# Designing a Minibinder Against a Phage Tail Assembly Chaperone

Target, a phage tail assembly chaperone from Bacillota (possibly one domain of it): MKNLEAFLNPKKKPNMRFILSEDFVGEDGAPLVWEMRTLSARELCEVRSYYEGRGQEETTLALLAKSLVTPNLSDAELLRGLSQKEGRTILDPAEALKSLLDAAQLGVLLACYFKHQQVNNFYELVDEAKNS
Starting design, a 91-residue minibinder: EIFRFDQSDLDIDVSDGGLQELVKALRRMLLRELDDDDEESGFSAAFIRAALRILIEVLKEAGLDDPDSPAVKKLVEKIAEQVKFYRDFFQ

Folding the sequences together gives this model.
């Protein structure tokens, strides 16, 4: 097959580093830097299949949680802390995300998700707007 | 290299009157493009706010602030299409 190596090893998109909110502050007093990866087409289809019939809210929360590298919403220490804070067991990353954020912060995270999962489209939109 | 949305972008209480009117106009335009019968689900509000934040960021980067310009109208349509694609794929 012609160009097989190129199809097997495409360039990877870098993760997006972002500040979600001033409310999450590190030990140095600076706002925490969150990190989001790009989801693959396989991962999108897997979430769609797994969450079929569960509704868009649960599916979206699952996608957001799956896309986060920092914080890791599957980290046992984090889940234990959130469970203690809520007074109930939290094991599901989507439930962890709902416990971690208020409504405004969840909205910001969703905006970050749209921006990153379509990052080339964002800059294309800017270029088109500038040249109109 | 570290991205951040301006936390005051959607905070109408602290923004000037020009920004408030722009945000209201963009929201109305976006709702029109996204809603089939002017109906919203409860979670649909999160999509609208996210799309609105993206709209504001693009306009800031492009140096635009007129919701009646053809460039802004086209931008709203494109972002609405992206949100619709997401909704349809994860129905």
């Amino acid at each position: 097959m012609k160009n097989l190596e190129a199809f097997l090893n495409p360039k990877k998109k870098p993760n997006m580093r972002f500040i979600l909110s001033e409310d999450f502050v590190g030990e140095d007093g600076a706002p925490l830097v969150w990190e989001m990866r790009t989801l693959s087409a396989r991962e999108l289809c897997e979430v769609r299949s797994y969450y079929e019939g569960r509704g868009q809210e649960e599916t979206t929360l699952a996608l957001l949680a799956k896309s986060l590298v920092t914080p890791n919403l599957s980290d046992a220490e984090l889940l234990r802390g959130l469970s203690q804070k809520e007074g109930r067991t939290i094991l599901d990353p989507a439930e962890a995300l709902k416990s971690l954020l208020d409504a405004a912060q969840l909205g910001v995270l969703l905006a970050c998700y749209f921006k990153h999962q379509q990052v080339n489209n964002f800059y294309e939109l800017v270029d088109e707007a500038k040249n109109s | 290299e570290i991205f951040r949305f301006d936390q005051s972008d959607l905070d109408i209480d602290v923004s000037d009157g020009g920004l408030q009117e722009l945000v209201k106009a963009l929201r109305r335009m976006l709702l029109r493009e996204l809603d089939d019968d002017d109906e919203e689900s409860g979670f649909s509000a999160a999509f609208i706010r996210a799309a609105l934040r993206i709209l504001i960021e693009v306009l800031k980067e492009a140096g635009l602030d007129d919701p009646d310009s053809p460039a802004v109208k086209k931008l709203v349509e494109k972002i609405a299409e992206q949100v619709k694609f997401y909704r349809d794929f994860f129905q």

The structures and binding outcomes below all come from computer models; none of them was measured, so they should be read as predictions and not as experimental findings.

The target's site is mostly helical and largely greasy. L106, L110, A111 and F114 form its middle, F122, L125, V126 and A129 lie to one side, and L44, T59, T60 and L63 to another. Charged residues such as R48, K115 and E128 are interspersed, and a strand carries R17 and F18. The starting binder met this surface with three elements. Its N-terminal loop (I2 to F5) ran along the target's strand, and F3 formed backbone hydrogen bonds with R17 and I19. Its helix 2 covered the middle, and its helix 3 reached both sides. In what follows, mutations are always in the binder, and each variant is compared with the parent sequence, meaning the best design so far.

## Helix 2 and the end of helix 3

The first variant was I54L + F90V. In the starting binder, I54 on helix 2 rested against the target's K115, while F90 near the C-terminus touched L44, R48, T59 and L63. The pair was predicted to bind more tightly and became the parent sequence. L54 now reached F114 and F122 as well as K115, whereas the smaller V90 kept T59, gained Q56 and lost the rest. Leucine's broader contact with the aromatic residues may have helped, but the two mutations were not separated.

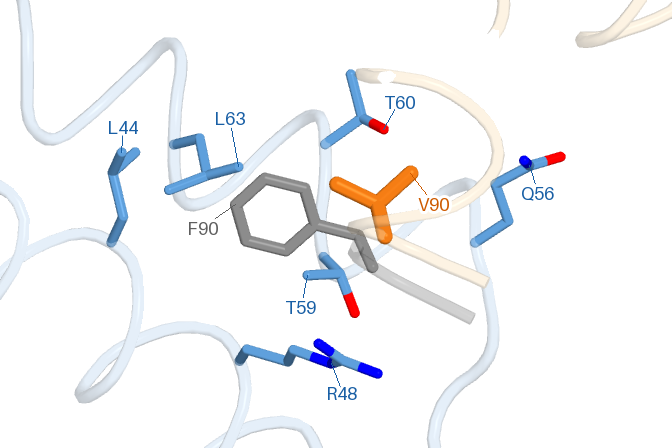
Close-up of F90V with target residues L44, R48, Q56, T59, T60 and L63; the old side chain is gray, the new one orange and the target blue. In every panel, a dashed line is a polar contact in that particular model; the text counts only contacts that most of the models share.

The next variant, F43M, changed a helix 2 residue that lay against the target's E57 and T60. Predicted binding was improved again, and M43 was carried forward. The methionine kept both contacts and added Q56, while the binder's Y86 gained a hydrogen bond to T60. A plausible reading is that a flexible, unbranched chain suits this mixed polar and greasy patch better than a rigid ring.

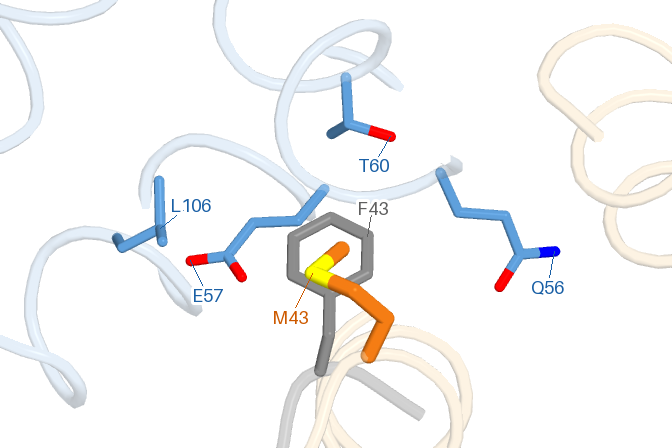
Close-up of F43M with target residues Q56, E57, T60 and L106.

F85R + F89L followed, on helix 3. F85 had no steady contact with the target, and F89 covered the target's L44 and R48. This variant was predicted to bind more weakly, so the parent sequence stayed. R85 found no steady partner either, and L89 kept R48 but lost L44. The lost greasy contact with L44 may be part of the cause, though the pair leaves the blame shared.

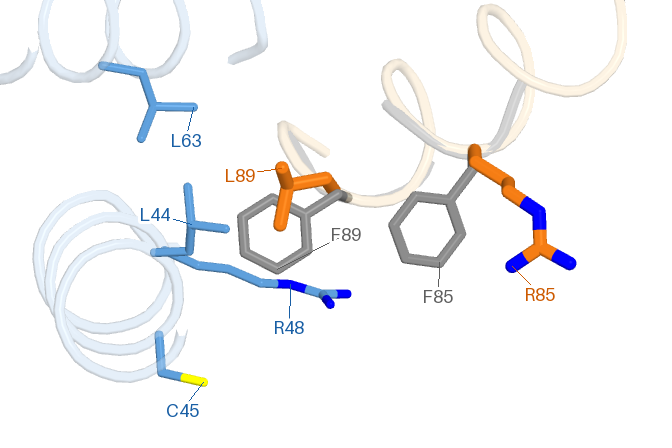
Close-up of F89L and F85R with target residues L44, C45, R48 and L63.

## The N-terminal loop and the far end of helix 2

F5H + E61I + A71M spread over three elements. Loop residue F5 sat on the target's A111 and C112, E61 on helix 2 lay along F122 and V126, and A71 on helix 3 only grazed A129 and S132. Predicted binding was greatly reduced, and the variant was dropped. Yet contacts were not simply lost: H5 touched V108 and C112, I61 touched F122 and Y123, and M71 settled on A129 and K130. Placing a more polar histidine on a greasy patch is one possible cause, but the three mutations cannot be told apart.

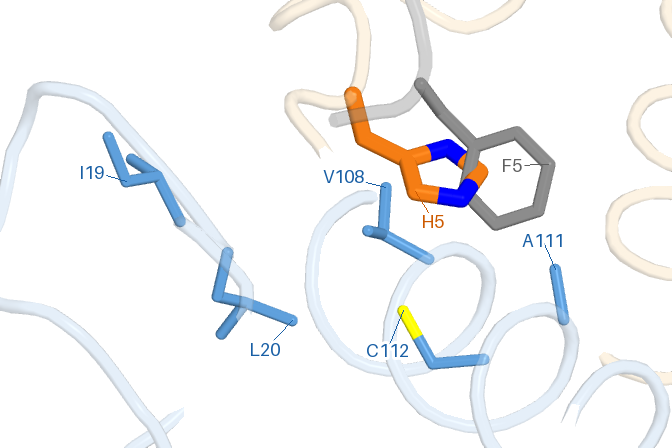
Close-up of F5H with target residues I19, L20, V108, A111 and C112.

F3L + E61A came next. F3 paired with the target strand through its backbone, and its ring touched F18 and K115; E61 again lay along F122 and V126. This variant, too, was expected to hurt binding badly, and the parent sequence was kept. L3 retained the backbone hydrogen bonds and both side-chain contacts and added M16, while A61 still met F122 and V126. A backbone hydrogen bond from the binder's R87 to Q56 disappeared, but the contacts do not account for so large a drop.

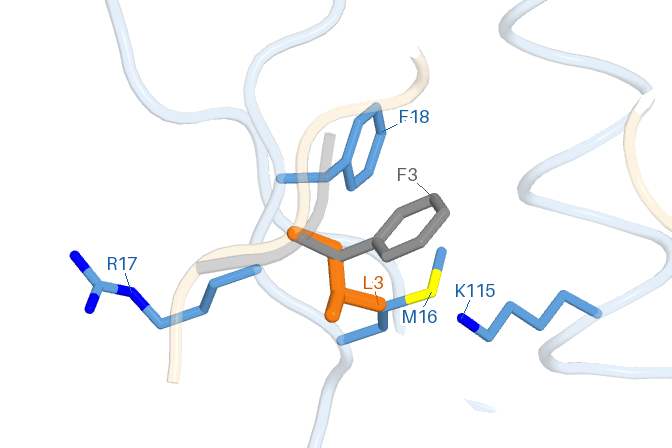
Close-up of F3L with target residues M16, R17, F18 and K115.

## The centre of helix 2 and its helix 3 neighbor

F47M + A50G + Y86L altered the heart of the interface. F47 pressed on the target's L110, A50 on L110, A111 and F114, and Y86 on T60, L63, Y113 and F114, with a hydrogen bond to T60. The triple was predicted to bind more tightly and became the new parent sequence. M47 reached T60, L110 and F114, G50 made only faint contacts, and L86 kept Y113 and F114 but gave up the hydrogen bond. Nearby, M43 gained L61 and L106. Methionine's flexibility may have let it fill the greasy centre, but no single mutation can be credited.

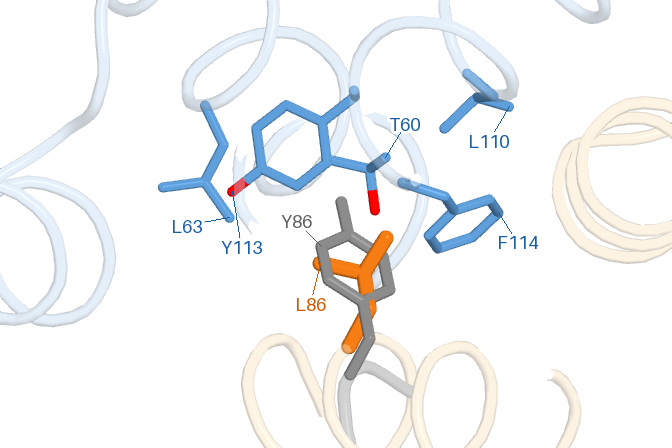
Close-up of Y86L with target residues T60, L63, L110, Y113 and F114.

A46L + F89L was tried on this new parent. A46 on helix 2 touched the target's L106, and F89 still covered L44 and R48. Predicted binding was unchanged, so the parent sequence stood. L46 added A103 to its contacts, and L89 held L44 and R48 while gaining L63. Leucine at 89 had kept only R48 in the earlier, weaker variant, so keeping L44 covered may be what matters here.

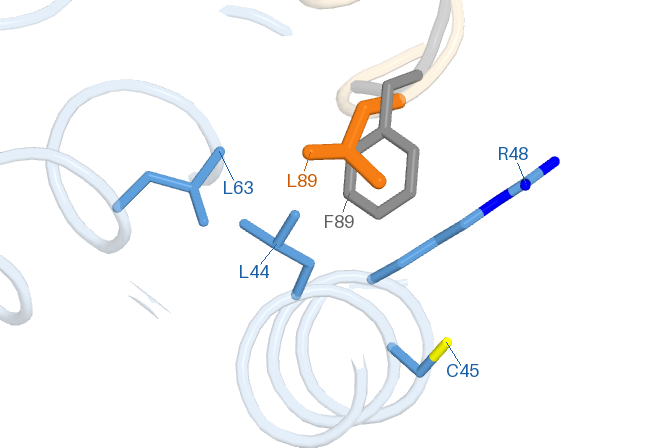
Close-up of F89L with target residues L44, C45, R48 and L63.

## The N-terminal loop and the edge of helix 3

F3V + K78A paired the loop with helix 3. F3 held R17 and I19 through its backbone and touched K115 with its ring, while K78 formed a salt bridge with the target's E128. The prediction came out level with the parent sequence, which was retained. V3 kept the backbone hydrogen bonds and touched M16, F18 and K115; A78 lost the salt bridge and lay against F122. The charge pair, it seems, contributed little to the prediction.

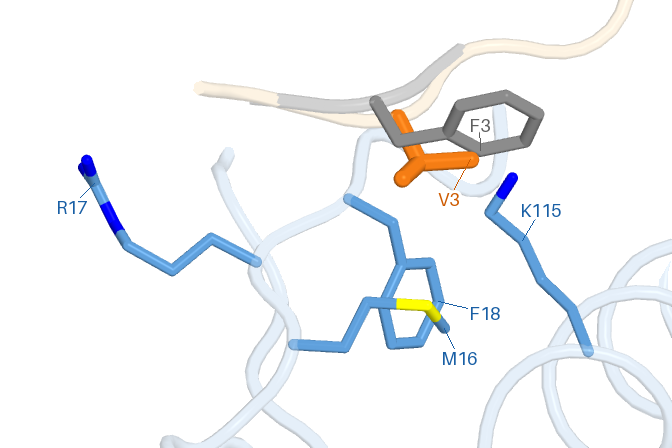
Close-up of F3V with target residues M16, R17, F18 and K115.

F3V + R4N + L26V kept to the loop and helix 1. R4 touched the target's I19 and formed a salt bridge with E22, and L26 had no steady target contact. Once more there was no real change in predicted binding, and nothing was carried forward. V3 behaved as before, N4 kept I19 but lost the salt bridge, and V26 remained away from the target. The binder's Q7 also lost its hydrogen bond to the backbone of L20, while Q82 gained a backbone hydrogen bond to Q118. The loop's backbone pairing with the strand survived, which may be why the side-chain changes were tolerated.

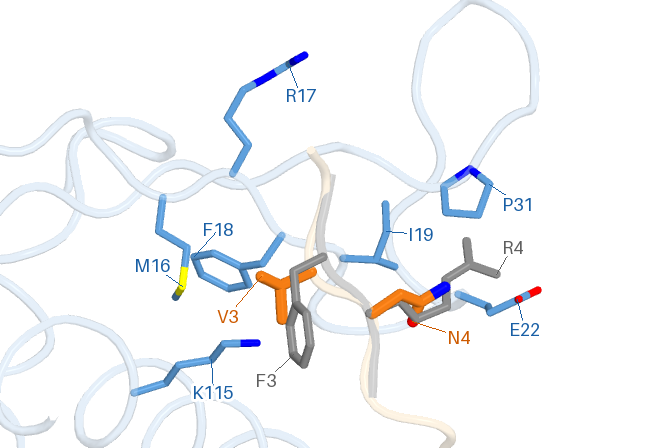
Close-up of F3V and R4N with target residues M16, R17, F18, I19, E22, P31 and K115.

S44N + A46L + K78A returned to helix 2 along with K78. S44 made only slight contact with the target's Q56, A46 touched L106, and K78 bridged to E128. This variant was predicted to bind about as well as the parent sequence, which stayed in place. N44 was no closer to Q56, L46 again reached A103 and L106, and A78 again met F122. The extra bulk at position 46 fitted without apparent benefit, perhaps because M43 lost its own contact with L106.

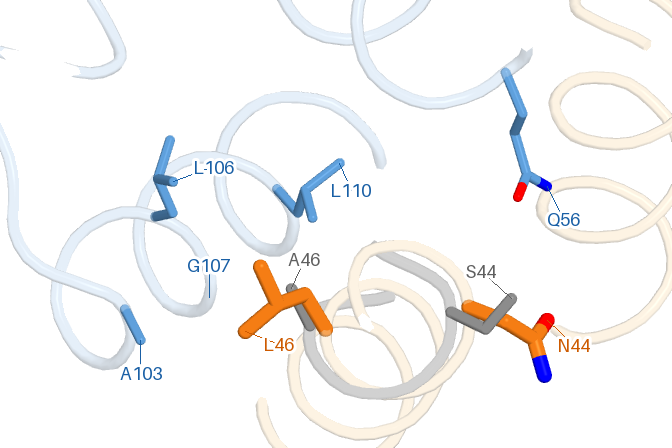
Close-up of A46L and S44N with target residues Q56, A103, L106, G107 and L110.

## The F114 and F122 patch and helix 3

L54N tested one helix 2 position alone. L54 lay against the target's F114, K115 and F122. The variant was predicted to bind more weakly, and leucine was kept. N54 made only marginal contact with those residues and A111, and M47 also lost F114. A polar side chain probably suits this largely aromatic patch poorly.

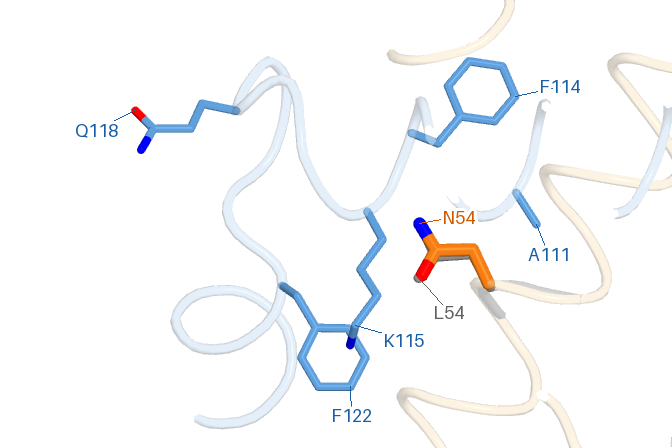
Close-up of L54N with target residues A111, F114, K115, Q118 and F122.

L54E + A62E + V83L changed the same position and two others. A62 on helix 2 lightly touched the target's V126, A129 and K130, and V83 on helix 3 met F114. Predicted binding was reduced by a wide margin, and the parent sequence remained. The model did not settle on a reliable arrangement, so there are no new contacts to interpret. A charge facing F114 and F122 is a likely problem, in keeping with L54N, but the other two mutations may share the fault.

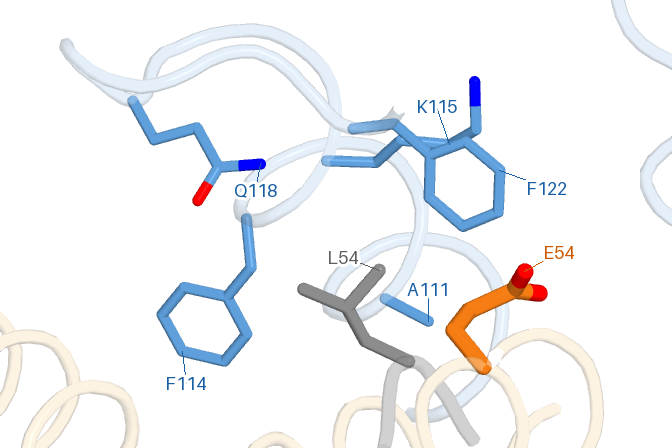
Close-up of L54E, with the variant laid onto the earlier design's pose, and target residues A111, F114, K115, Q118 and F122.

K78A was then made alone, removing the salt bridge to the target's E128. Predicted binding was unchanged, and the lysine stayed. A78 only brushed L125, while Q82 gained F114. This isolates what the earlier combinations suggested: the model assigned this charge pair little weight.

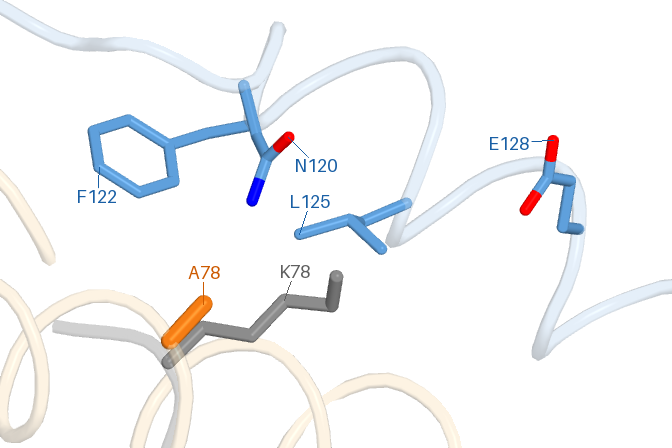
Close-up of K78A with target residues N120, F122, L125 and E128.

R87I + F89H altered the end of helix 3. R87 had slight contact with the target's Q56, and F89 covered L44 and R48. The pair was expected to hurt strongly, and the parent sequence was kept. I87 still only grazed Q56, and H89 had weak contact with R48 and T59 and none with L44. Losing greasy cover over L44 may explain part of the drop, though R87I was not tested separately.

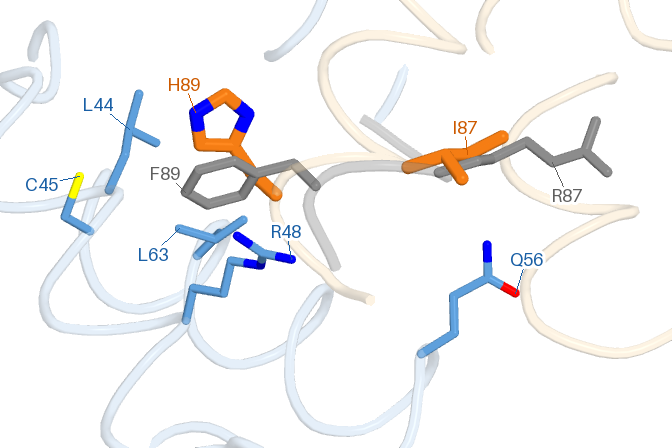
Close-up of F89H and R87I with target residues L44, C45, R48, Q56 and L63.

## The outer faces of helices 2 and 3

K74R changed a helix 3 residue with no steady target contact. Predicted binding held level, and the lysine was retained. R74 did little more than brush the target's S132. The mutation kept the positive charge, and with so little contact a small effect is unsurprising.

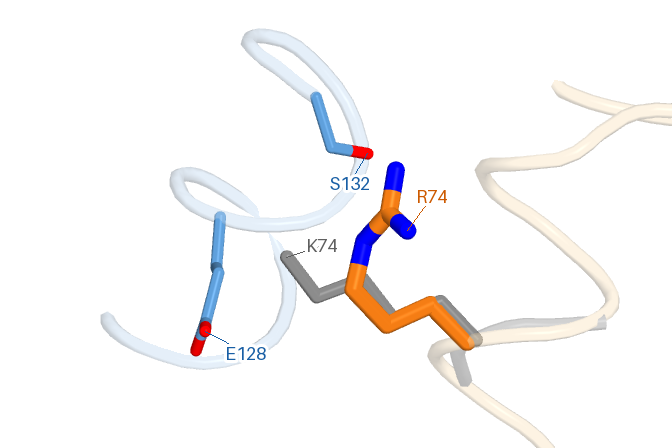
Close-up of K74R with target residues E128 and S132.

M47R + E57I + E61H changed three helix 2 positions. M47 touched the target's T60, L110 and F114, E57 met F122, and E61 lay along F122 and V126. The variant was predicted to bind far more weakly and was set aside. No dependable pose emerged, so its contacts cannot be read. Putting a charged arginine against L110 and F114 is a reasonable suspect, but not an isolated one.

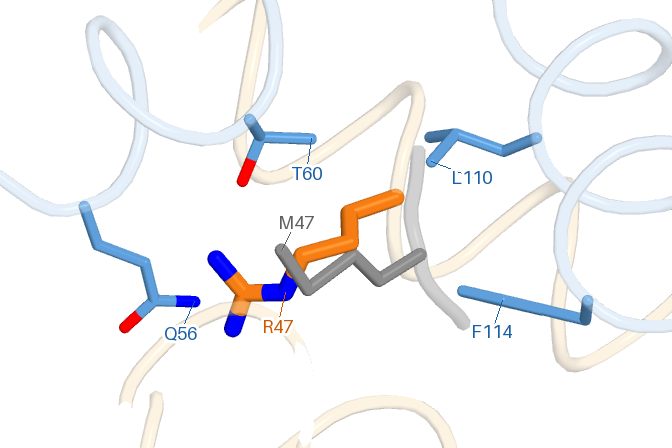
Close-up of M47R with target residues Q56, T60, L110 and F114.

E61Q changed that last position alone, removing a negative charge beside the target's F122 and V126. Predicted binding was unchanged, and the parent sequence stayed. Q61 kept both contacts. The similar size of the two side chains may explain this, and the charge itself seems to matter little.

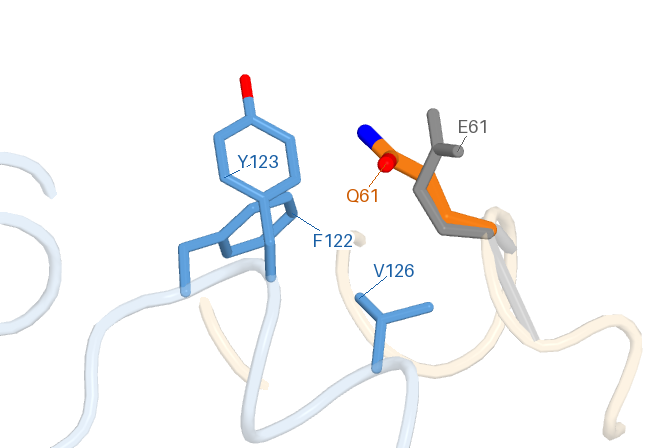
Close-up of E61Q with target residues F122, Y123 and V126.

K74A removed the lysine's long chain and charge from a position without steady target contact. The model again saw no meaningful difference, and nothing was carried forward. A74 also had no steady contact, which fits the result.

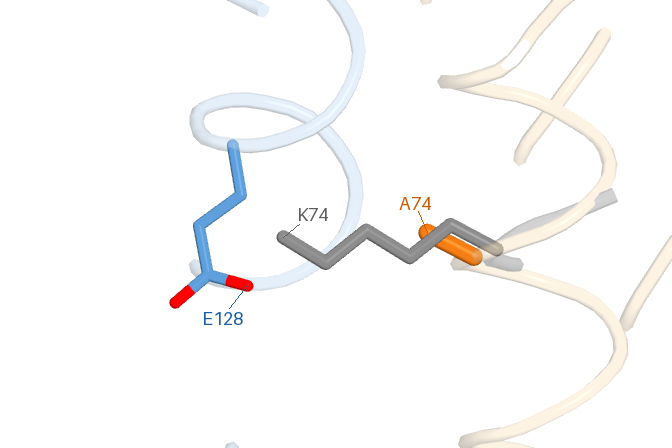
Close-up of K74A with target residue E128.

L64K + L75A changed two greasy contacts. L64, in the loop after helix 2, rested on the target's A129, and L75 on helix 3 rested on L125. Predicted binding was severely reduced, and both leucines stayed. The model again gave no trustworthy pose. Losing greasy contact at both places is a plausible cause, but their shares are unknown.

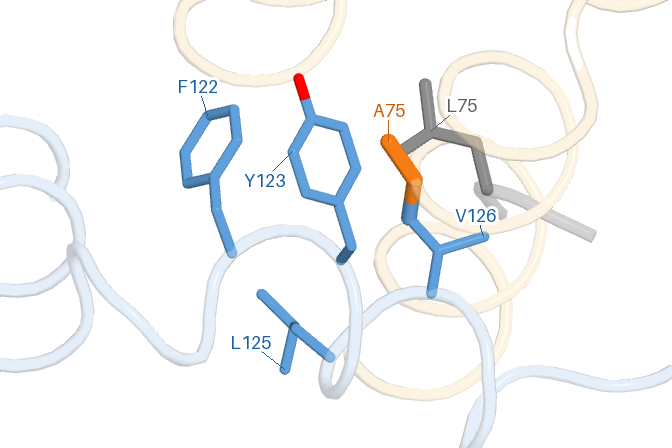
Close-up of L75A with target residues F122, Y123, L125 and V126.

## The resulting design and what this target wants

The best design overall was the parent sequence that stood after F47M + A50G + Y86L. It combines those three mutations with I54L, F90V and F43M, and it is predicted to bind much more tightly than the starting design.

Best design: EIFRFDQSDLDIDVSDGGLQELVKALRRMLLRELDDDDEESGMSAAMIRGALRLLIEVLKEAGLDDPDSPAVKKLVEKIAEQVKFLRDFVQ

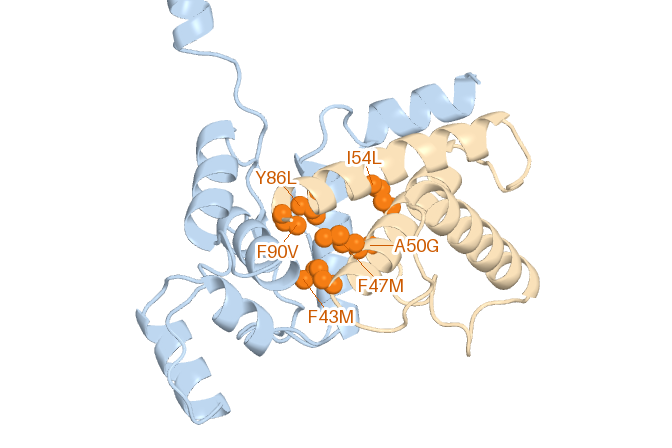
The whole final complex, with the target pale blue, the binder pale orange and the side chains that differ from the start as orange spheres.

The predictions favor a greasy helix 2 with flexible side chains at its centre. Methionine at 43 is the clearest case, since it was tested alone; methionine at 47 came with A50G and Y86L, so its share is uncertain. Position 54 favors leucine against the target's F114, K115 and F122. Asparagine alone weakened the prediction there, and glutamate appeared in a variant that fared much worse.

At the end of helix 3, position 89 appears to need a greasy side chain that covers the target's L44. Phenylalanine did this throughout, and leucine was tolerated when it kept that contact. L64 and L75 are best left greasy, although they were only changed together.

In the N-terminal loop, the backbone pairing with R17 and I19 persisted in every variant at position 3. Valine was tolerated there twice, while leucine appeared only alongside E61A in a much weaker variant. F5 is safest left alone, given the poor result of the triple containing F5H.

The salt bridge from K78 to E128 looks dispensable, as does the one from R4 to E22, though the latter was removed only in combination. K74 and the charge on E61 also mattered little. What the predictions advise against is placing polar or charged side chains on the greasy patch around L110, F114 and F122, or expecting edge charges to make up for lost greasy contact.